The binder covers a largely helical surface on a methylated-DNA-protein-cysteine methyltransferase related protein from Pseudomonas panipatensis. Leucines and alanines line this surface, and neighbouring loops add aromatic and polar side chains. The starting design is a helical minibinder of 77 residues. All structures and binding outcomes described here are computed predictions, not measurements.

Target sequence: MCQRPSPSAPSAPDRQSQQMRREAIYLALSQVPQGFVVSYGELAALAGLGRAARLVGRILGQLPEDSRLPWHRVIAAGGRISLPLGSPSGDEQRARLRAEGVRIHNDRVDIRRHGWLSNQLS

Starting design: QPSSLEKMAESNNPYGRFQYEVLSAPPEERPKLIKEFEKKFLKEQTKKYSESVVKKVFKTHMKLLENRIKEEEEAQQ

Here is the predicted structure of the unmutated complex.
Amino acid sequence: MCQRPSPSAPSAPDRQSQQMRREAIYLALSQVPQGFVVSYGELAALAGLGRAARLVGRILGQLPEDSRLPWHRVIAAGGRISLPLGSPSGDEQRARLRAEGVRIHNDRVDIRRHGWLSNQLS
Amino acid sequence: QPSSLEKMAESNNPYGRFQYEVLSAPPEERPKLIKEFEKKFLKEQTKKYSESVVKKVFKTHMKLLENRIKEEEEAQQ
């Protein structure tokens, strides 16, 4: 007896929609200027995805180690750096931000000075 | 915030440079600059990303620019 395909398998449009959301986040991220930061929620909005901060976090976590996308410019709300101090990625993020002139005080980015959307989307 | 705008212009980011150029231009030239940037942005980004994604993200970025233009024009009154 031949096996039948599962009727619950994801359709091609569902996979295409997931790829399109990933691409939108990548493109939006690529446009964040040096010396500025955005939150996960702001990046979701820039990607046209509405309120999707968790999706952004998941997709950014899937970036390859050699990615040239400026993932370091994405921070948690209020300027908090969610990647732990002392972890390899957390230390790299802080180093890249400082190299770009981004002020970090008490482990928070100065959003008034460096927030991209707080300086654009009143 | 002149320093924020100048920082955007100095970035290797095409959108930041474009924003600076539009806001620095006379208001009557801004629509032409925006159309020229749209053409370049679509041409370059569709090499990497689907056209629907590129158009969607461009539309969101244009809302940012339109808000900034409105603020600049109101500040001149």

Each step modifies the working design, the highest-ranking sequence so far. Residues belong to the binder unless identified as the target's.

## Step 1: Position 49

Tyr49→Ile is predicted to be severely damaging. From the loop before helix 4, the tyrosine lies against target Glu23, Tyr26 and Leu27, whereas the variant cannot be placed reliably on the target. A shorter, branched side chain probably cannot cover the same patch, and Tyr49 stays.

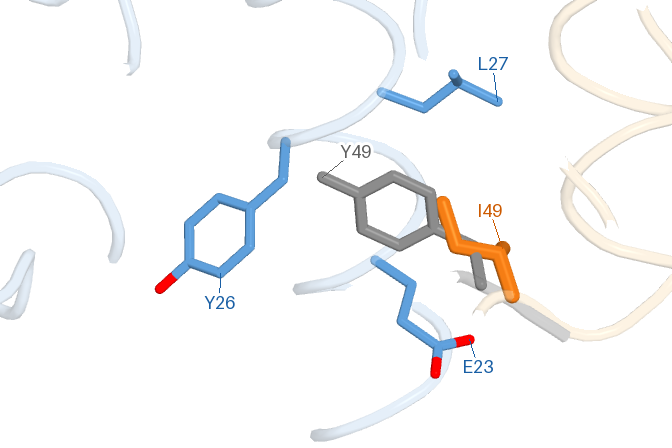
Tyr49→Ile beside target Glu23, Tyr26 and Leu27, with the old side chain gray, the new one orange and target residues blue. These views use one predicted model apiece and draw its polar contacts as dashes; the description keeps to bonds found in a majority of the models.

## Step 2: Position 13

Asn13→Val ranks higher and enters the working design. This loop residue gives up a hydrogen bond to the backbone of target Gln31 and instead rests against that residue, still touching target Pro33. Nonpolar contact may suit the site better, although contacts also shift along helix 4.

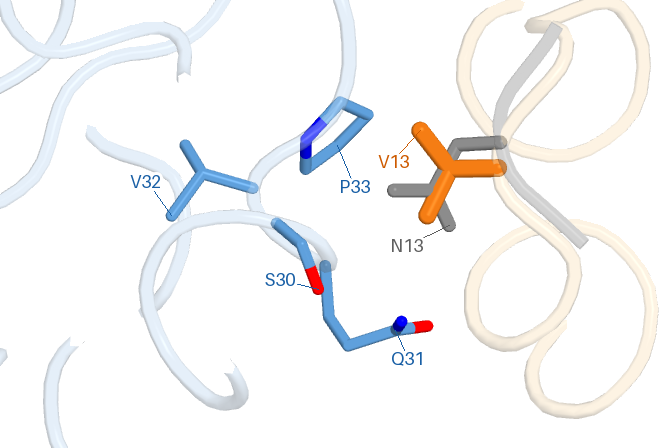
Asn13→Val beside target Gln31 and Pro33.

## Step 3: Positions 41 and 57

Together, Phe41→Tyr and Val57→Tyr rank far lower and are discarded. Position 41 loses target Leu27, while position 57 trades target Ala24 and Ala47 for target Gln31 and Leu46. A ring may be too bulky for the valine's site, but neither replacement is tested alone.

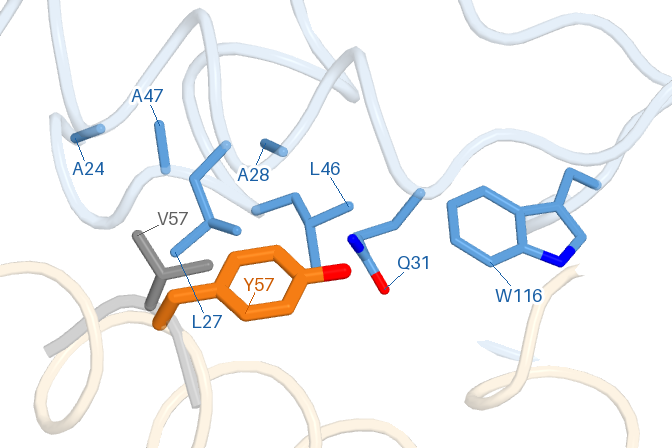
Val57→Tyr among target Ala24, Leu27, Ala28, Gln31 and Leu46.

## Step 4: Positions 4 and 61

Ser4→Lys with His61→Leu is predicted to be strongly advantageous, and both are kept. Where serine hydrogen-bonds to target Asn119, lysine lies along target Phe36 and bonds to the target backbone at Arg112 and Gly115. Leu61 retains the histidine's contact with target Leu46, and neighbouring Thr60 gains a bond to that residue's backbone. The lysine's reach, the leucine's hydrophobic fit or both could explain the gain.

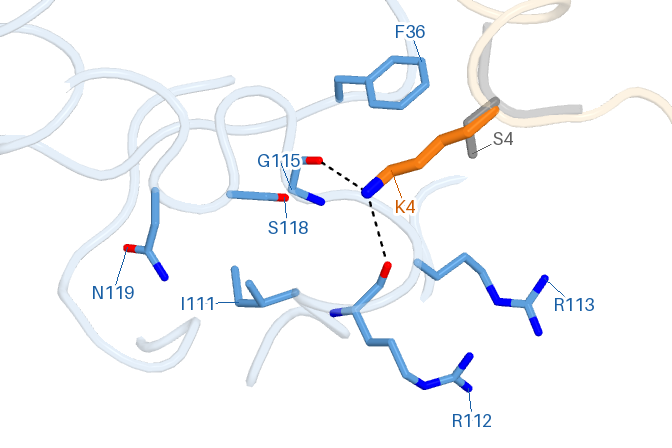
Ser4→Lys with target Phe36, Arg112, Gly115 and Asn119.

## Step 5: Positions 41 and 54

The combination of Phe41→Glu and Val54→Ala ranks far lower and is dropped. Both original side chains cover target Leu27. Glutamate finds no stable partner and alanine only grazes the leucine, suggesting that it needs a fuller hydrophobic cover.

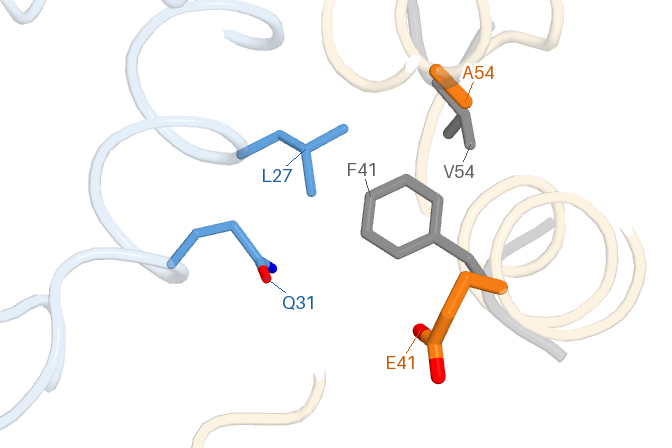
Phe41→Glu and Val54→Ala near target Leu27 and Gln31.

## Step 6: Positions 15 and 49

Tyr15→Lys with Tyr49→Phe is predicted to be highly damaging, so both tyrosines remain. Position 15 loses target Trp116, and position 49 loses target Tyr26. The binder also shifts, detaching Lys4 from its partners. Either the missing ring at 15 or the missing hydroxyl at 49 could be responsible.

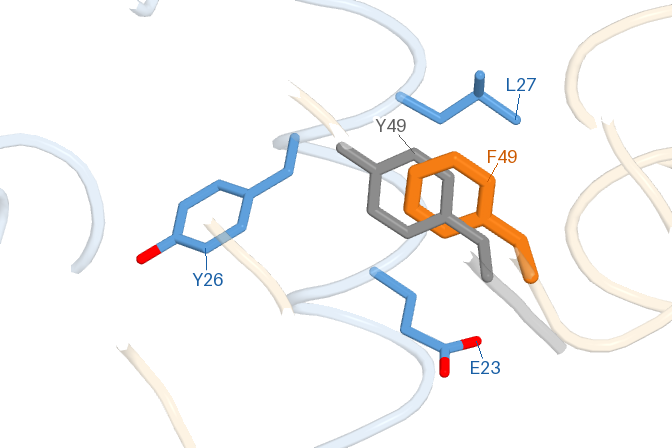
Tyr49→Phe beside target Glu23, Tyr26 and Leu27.

## Step 7: Positions 53 and 67

A variant carrying Val53→Phe and Asn67→Pro ranks far lower and is set aside. Val53 normally nestles among target Met20, Glu23 and Ala24, and Asn67 bonds to the backbone of target Gln120. The variant has no dependable predicted placement. Crowding by the ring is plausible, as is distortion of helix 4 by proline, which lacks a backbone amide hydrogen.

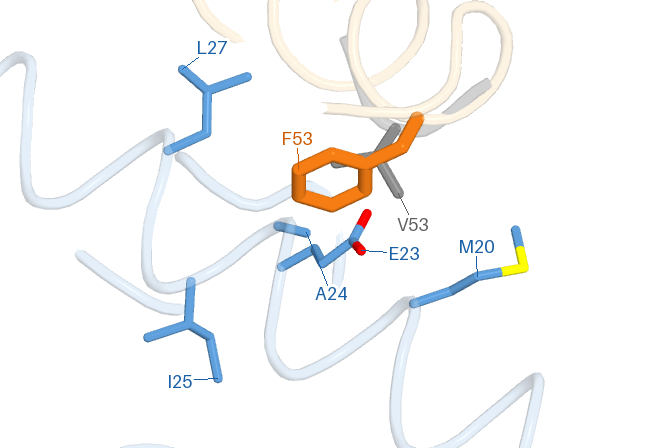
Val53→Phe, overlaid on the working design's pose, near target Met20, Glu23 and Ala24.

## Step 8: Positions 53 and 68

Val53→Gln and Arg68→Tyr are jointly predicted to be very damaging, and neither is kept. Glutamine bonds to the backbone of target Met20 but loses target Glu23 and Ala24. Tyrosine only brushes target Trp116 and Gln120, both hydrogen-bond partners of the arginine. The new bond apparently cannot offset these losses.

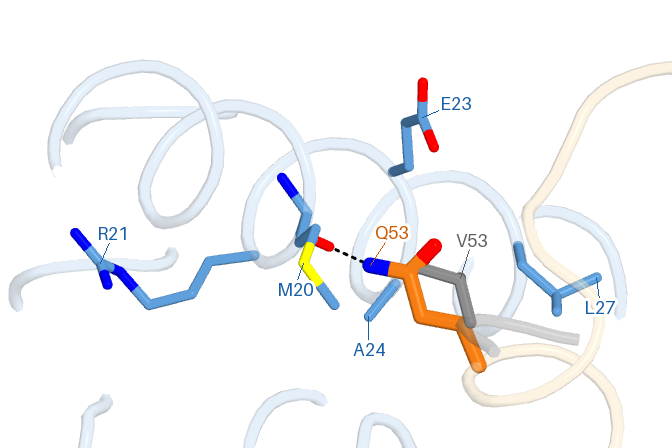
Val53→Gln beside target Met20, Glu23 and Ala24.

## Step 9: Positions 1 and 8

With Gln1→Glu and Met8→Glu the design ranks higher, and both are carried forward. Position 1, previously without a steady partner, forms a salt bridge with target Arg113. Glu8 preserves the methionine's contacts with target Phe36 and Trp116 and adds a hydrogen bond to the tryptophan. Each carboxylate finds a complementary group, so either may contribute.

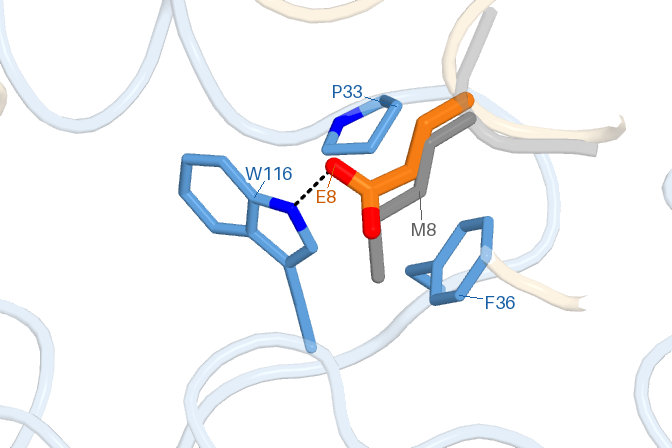
Met8→Glu with target Pro33, Phe36 and Trp116.

## Step 10: Positions 56 and 64

Lys56→Tyr plus Leu64→Asn ranks lower, leaving the working design unchanged. Position 56 touches target Gly48 either way. Leu64 fits against target Trp116, Leu117 and Gln120, whereas asparagine only skims target Leu46 and Leu117. Lost hydrophobic contact is a likely cause, though it is not isolated.

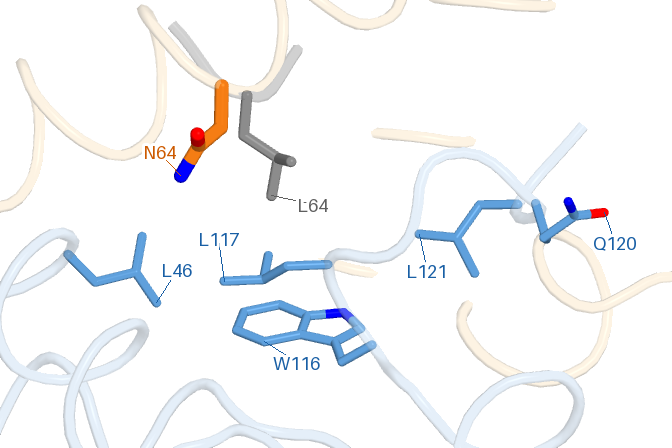
Leu64→Asn near target Leu46, Trp116, Leu117 and Gln120.

## Step 11: Positions 1 and 53

Glu1→Asp with Val53→Ile is predicted to be damaging and is not adopted. Aspartate, shorter by a methylene group, loses the salt bridge to target Arg113. Isoleucine keeps the valine's partners, so any cost of its extra bulk is not evident from the contacts.

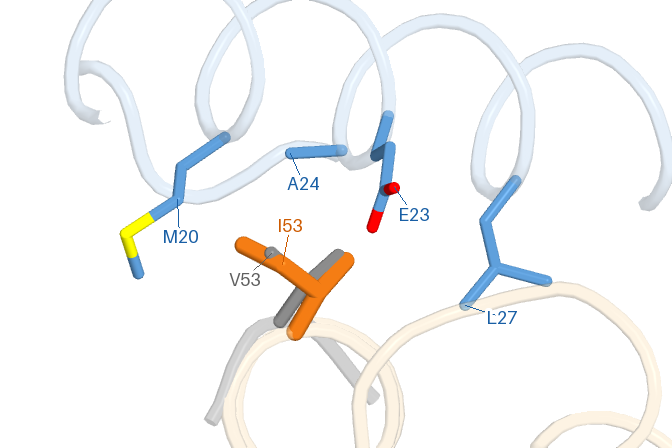
Val53→Ile among target Met20, Glu23 and Ala24.

## Step 12: Positions 61 and 71

The pair Leu61→Ala and Glu71→Val ranks far lower and is discarded. Alanine loses target Gln31 and scarcely reaches target Leu46, while valine cannot reproduce the glutamate's hydrogen bond to target Gln120. Lys4 and Thr60 also lose bonds to the target backbone, so the cost may be spread across the interface.

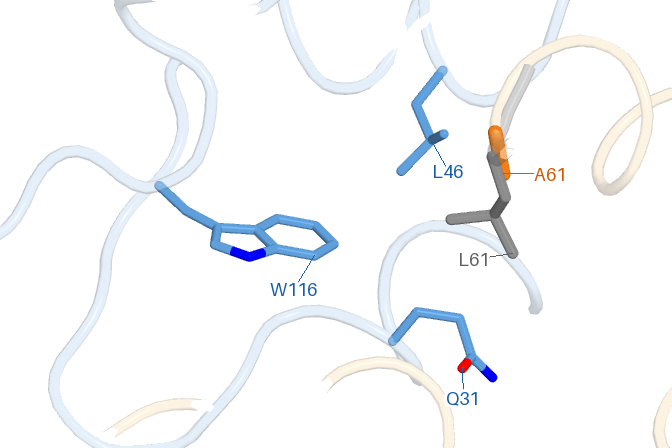
Leu61→Ala beside target Gln31, Leu46 and Trp116.

## Step 13: Positions 64 and 68

Leu64→Ala combined with Arg68→Tyr ranks lower and is not retained. Alanine still meets target Leu117 and Gln120, and tyrosine touches that glutamine without the arginine's hydrogen bonds. Both positions lose their hold on target Trp116, which may explain the decline.

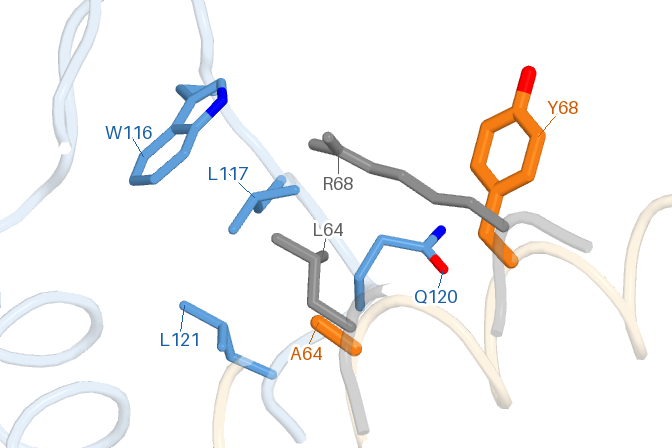
Leu64→Ala and Arg68→Tyr with target Trp116, Leu117 and Gln120.

## Step 14: Positions 4 and 53

Lys4→Glu alongside Val53→Ile is predicted to be severely damaging, and the working design stands. Isoleucine again keeps the valine's contacts, but Glu4 loses all of the lysine's, and the Glu1 salt bridge disappears too. A carboxylate cannot donate hydrogen bonds to backbone carbonyls, which may explain why the decline exceeds that in step 11.

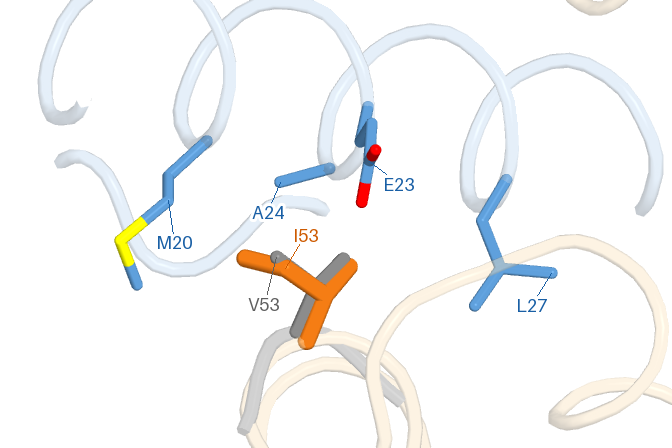
Val53→Ile near target Met20, Glu23, Ala24 and Leu27.

## Step 15: Positions 54 and 64

With Val54→Phe and Leu64→Val, the design ranks far lower, and both are dropped. Despite its size, phenylalanine makes less contact with target Leu27, and Ser50 loses its backbone bond to target Glu23. Val64 exchanges target Trp116 for target Leu121. The ring may wedge the surfaces apart, although the two effects cannot be separated.

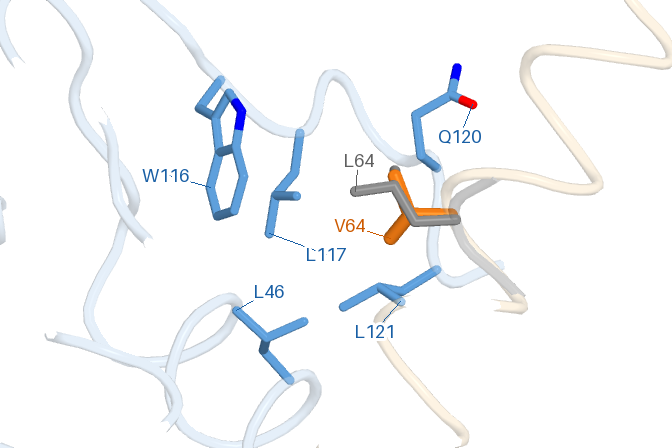
Leu64→Val among target Trp116, Leu117, Gln120 and Leu121.

## Step 16: Position 68

On its own, Arg68→Tyr is predicted to be strongly damaging, so arginine stays. Tyrosine leans on target Gln120 but forfeits the hydrogen bonds to that residue and to the backbone of target Trp116, the probable cause of the decline. The contacts do not explain why the same replacement costs less alongside Leu64→Ala in step 13.

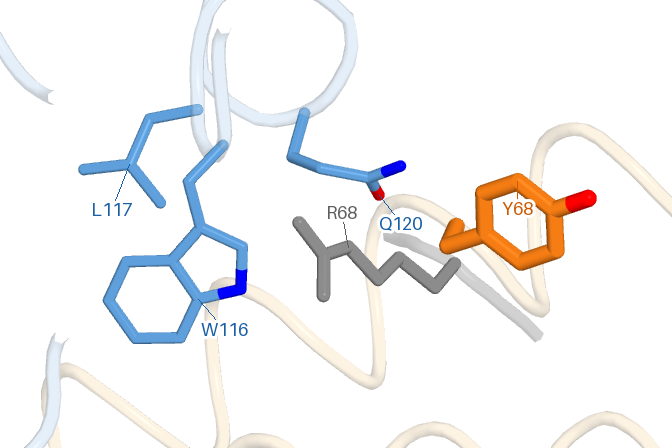
Arg68→Tyr beside target Trp116, Leu117 and Gln120.

## Step 17: Positions 13 and 53

Val13→Ile with Val53→Glu ranks far lower and is set aside. Isoleucine keeps target Gln31 and adds target Pro33, while position 53 loses target Glu23. Repulsion between the two glutamates is a reasonable inference, though a cost at position 13 is not excluded.

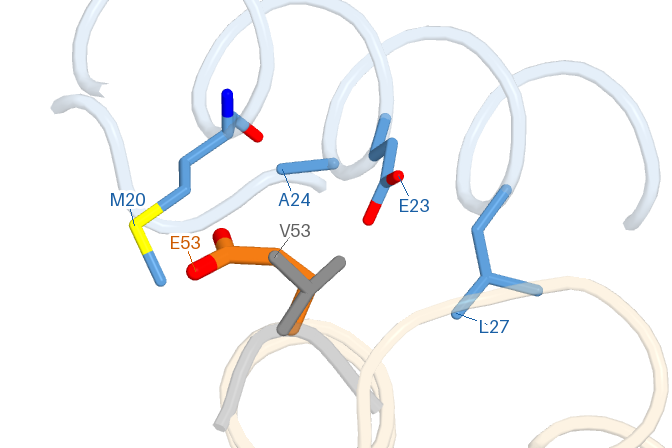
Val53→Glu near target Met20, Glu23 and Ala24.

## Step 18: Positions 7 and 71

Lys7→Gly and Glu71→Asn together are predicted to be damaging, and neither is adopted. Glycine removes a positive charge near target Arg113 but also the contact with target Phe36. Asn71 bonds to target Gln120 through that residue's backbone. The binder shifts and Glu1 and Lys4 lose contacts, perhaps because glycine loosens helix 1.

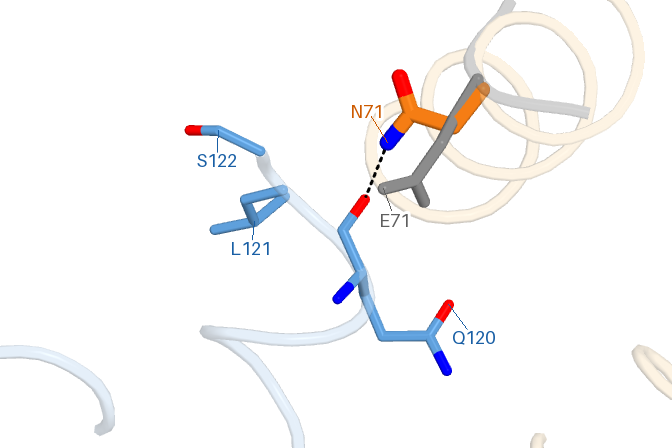
Glu71→Asn beside target Gln120, Leu121 and Ser122.

## The resulting design

The best design is the one reached in step 9. It carries Gln1→Glu, Ser4→Lys, Met8→Glu, Asn13→Val and His61→Leu, ranks far higher than the start, and has a confidently predicted interface.

Final design: EPSKLEKEAESNVPYGRFQYEVLSAPPEERPKLIKEFEKKFLKEQTKKYSESVVKKVFKTLMKLLENRIKEEEEAQQ

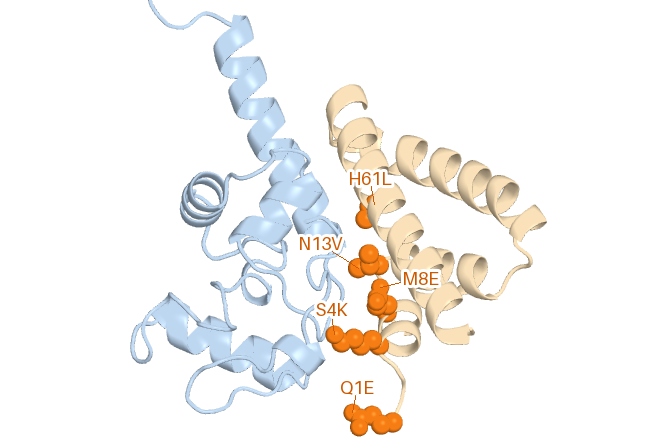
The final complex, with the target pale blue, the binder pale orange and side chains that differ from the start as orange spheres.

Because most replacements come in pairs, preferences at individual positions are largely inferred. Around target Ala24 and Leu27, the predictions favor a closely fitted hydrophobic cover: aromatic Phe41 and Tyr49, with compact valines at 53, 54 and 57. They also favor valine at 13 against target Gln31, and leucines at 61 and 64 against target Leu46 and Leu117, respectively.

Around target Phe36 and Trp116, the predictions favor the ring of Tyr15 and long side chains that combine surface contact with hydrogen bonding, as Lys4 and Glu8 do. Glu1 supplies an acid long enough to reach target Arg113, while Arg68 and Glu71 provide hydrogen bonds to target Gln120.

The clearest replacements to avoid, each tested alone, are isoleucine at 49 and tyrosine at 68. More tentatively, the predictions disfavor bulky or polar residues in place of the helix 4 valines, smaller side chains at 61 and 64, acids at 4 and 41, and proline or glycine within the contacting helices.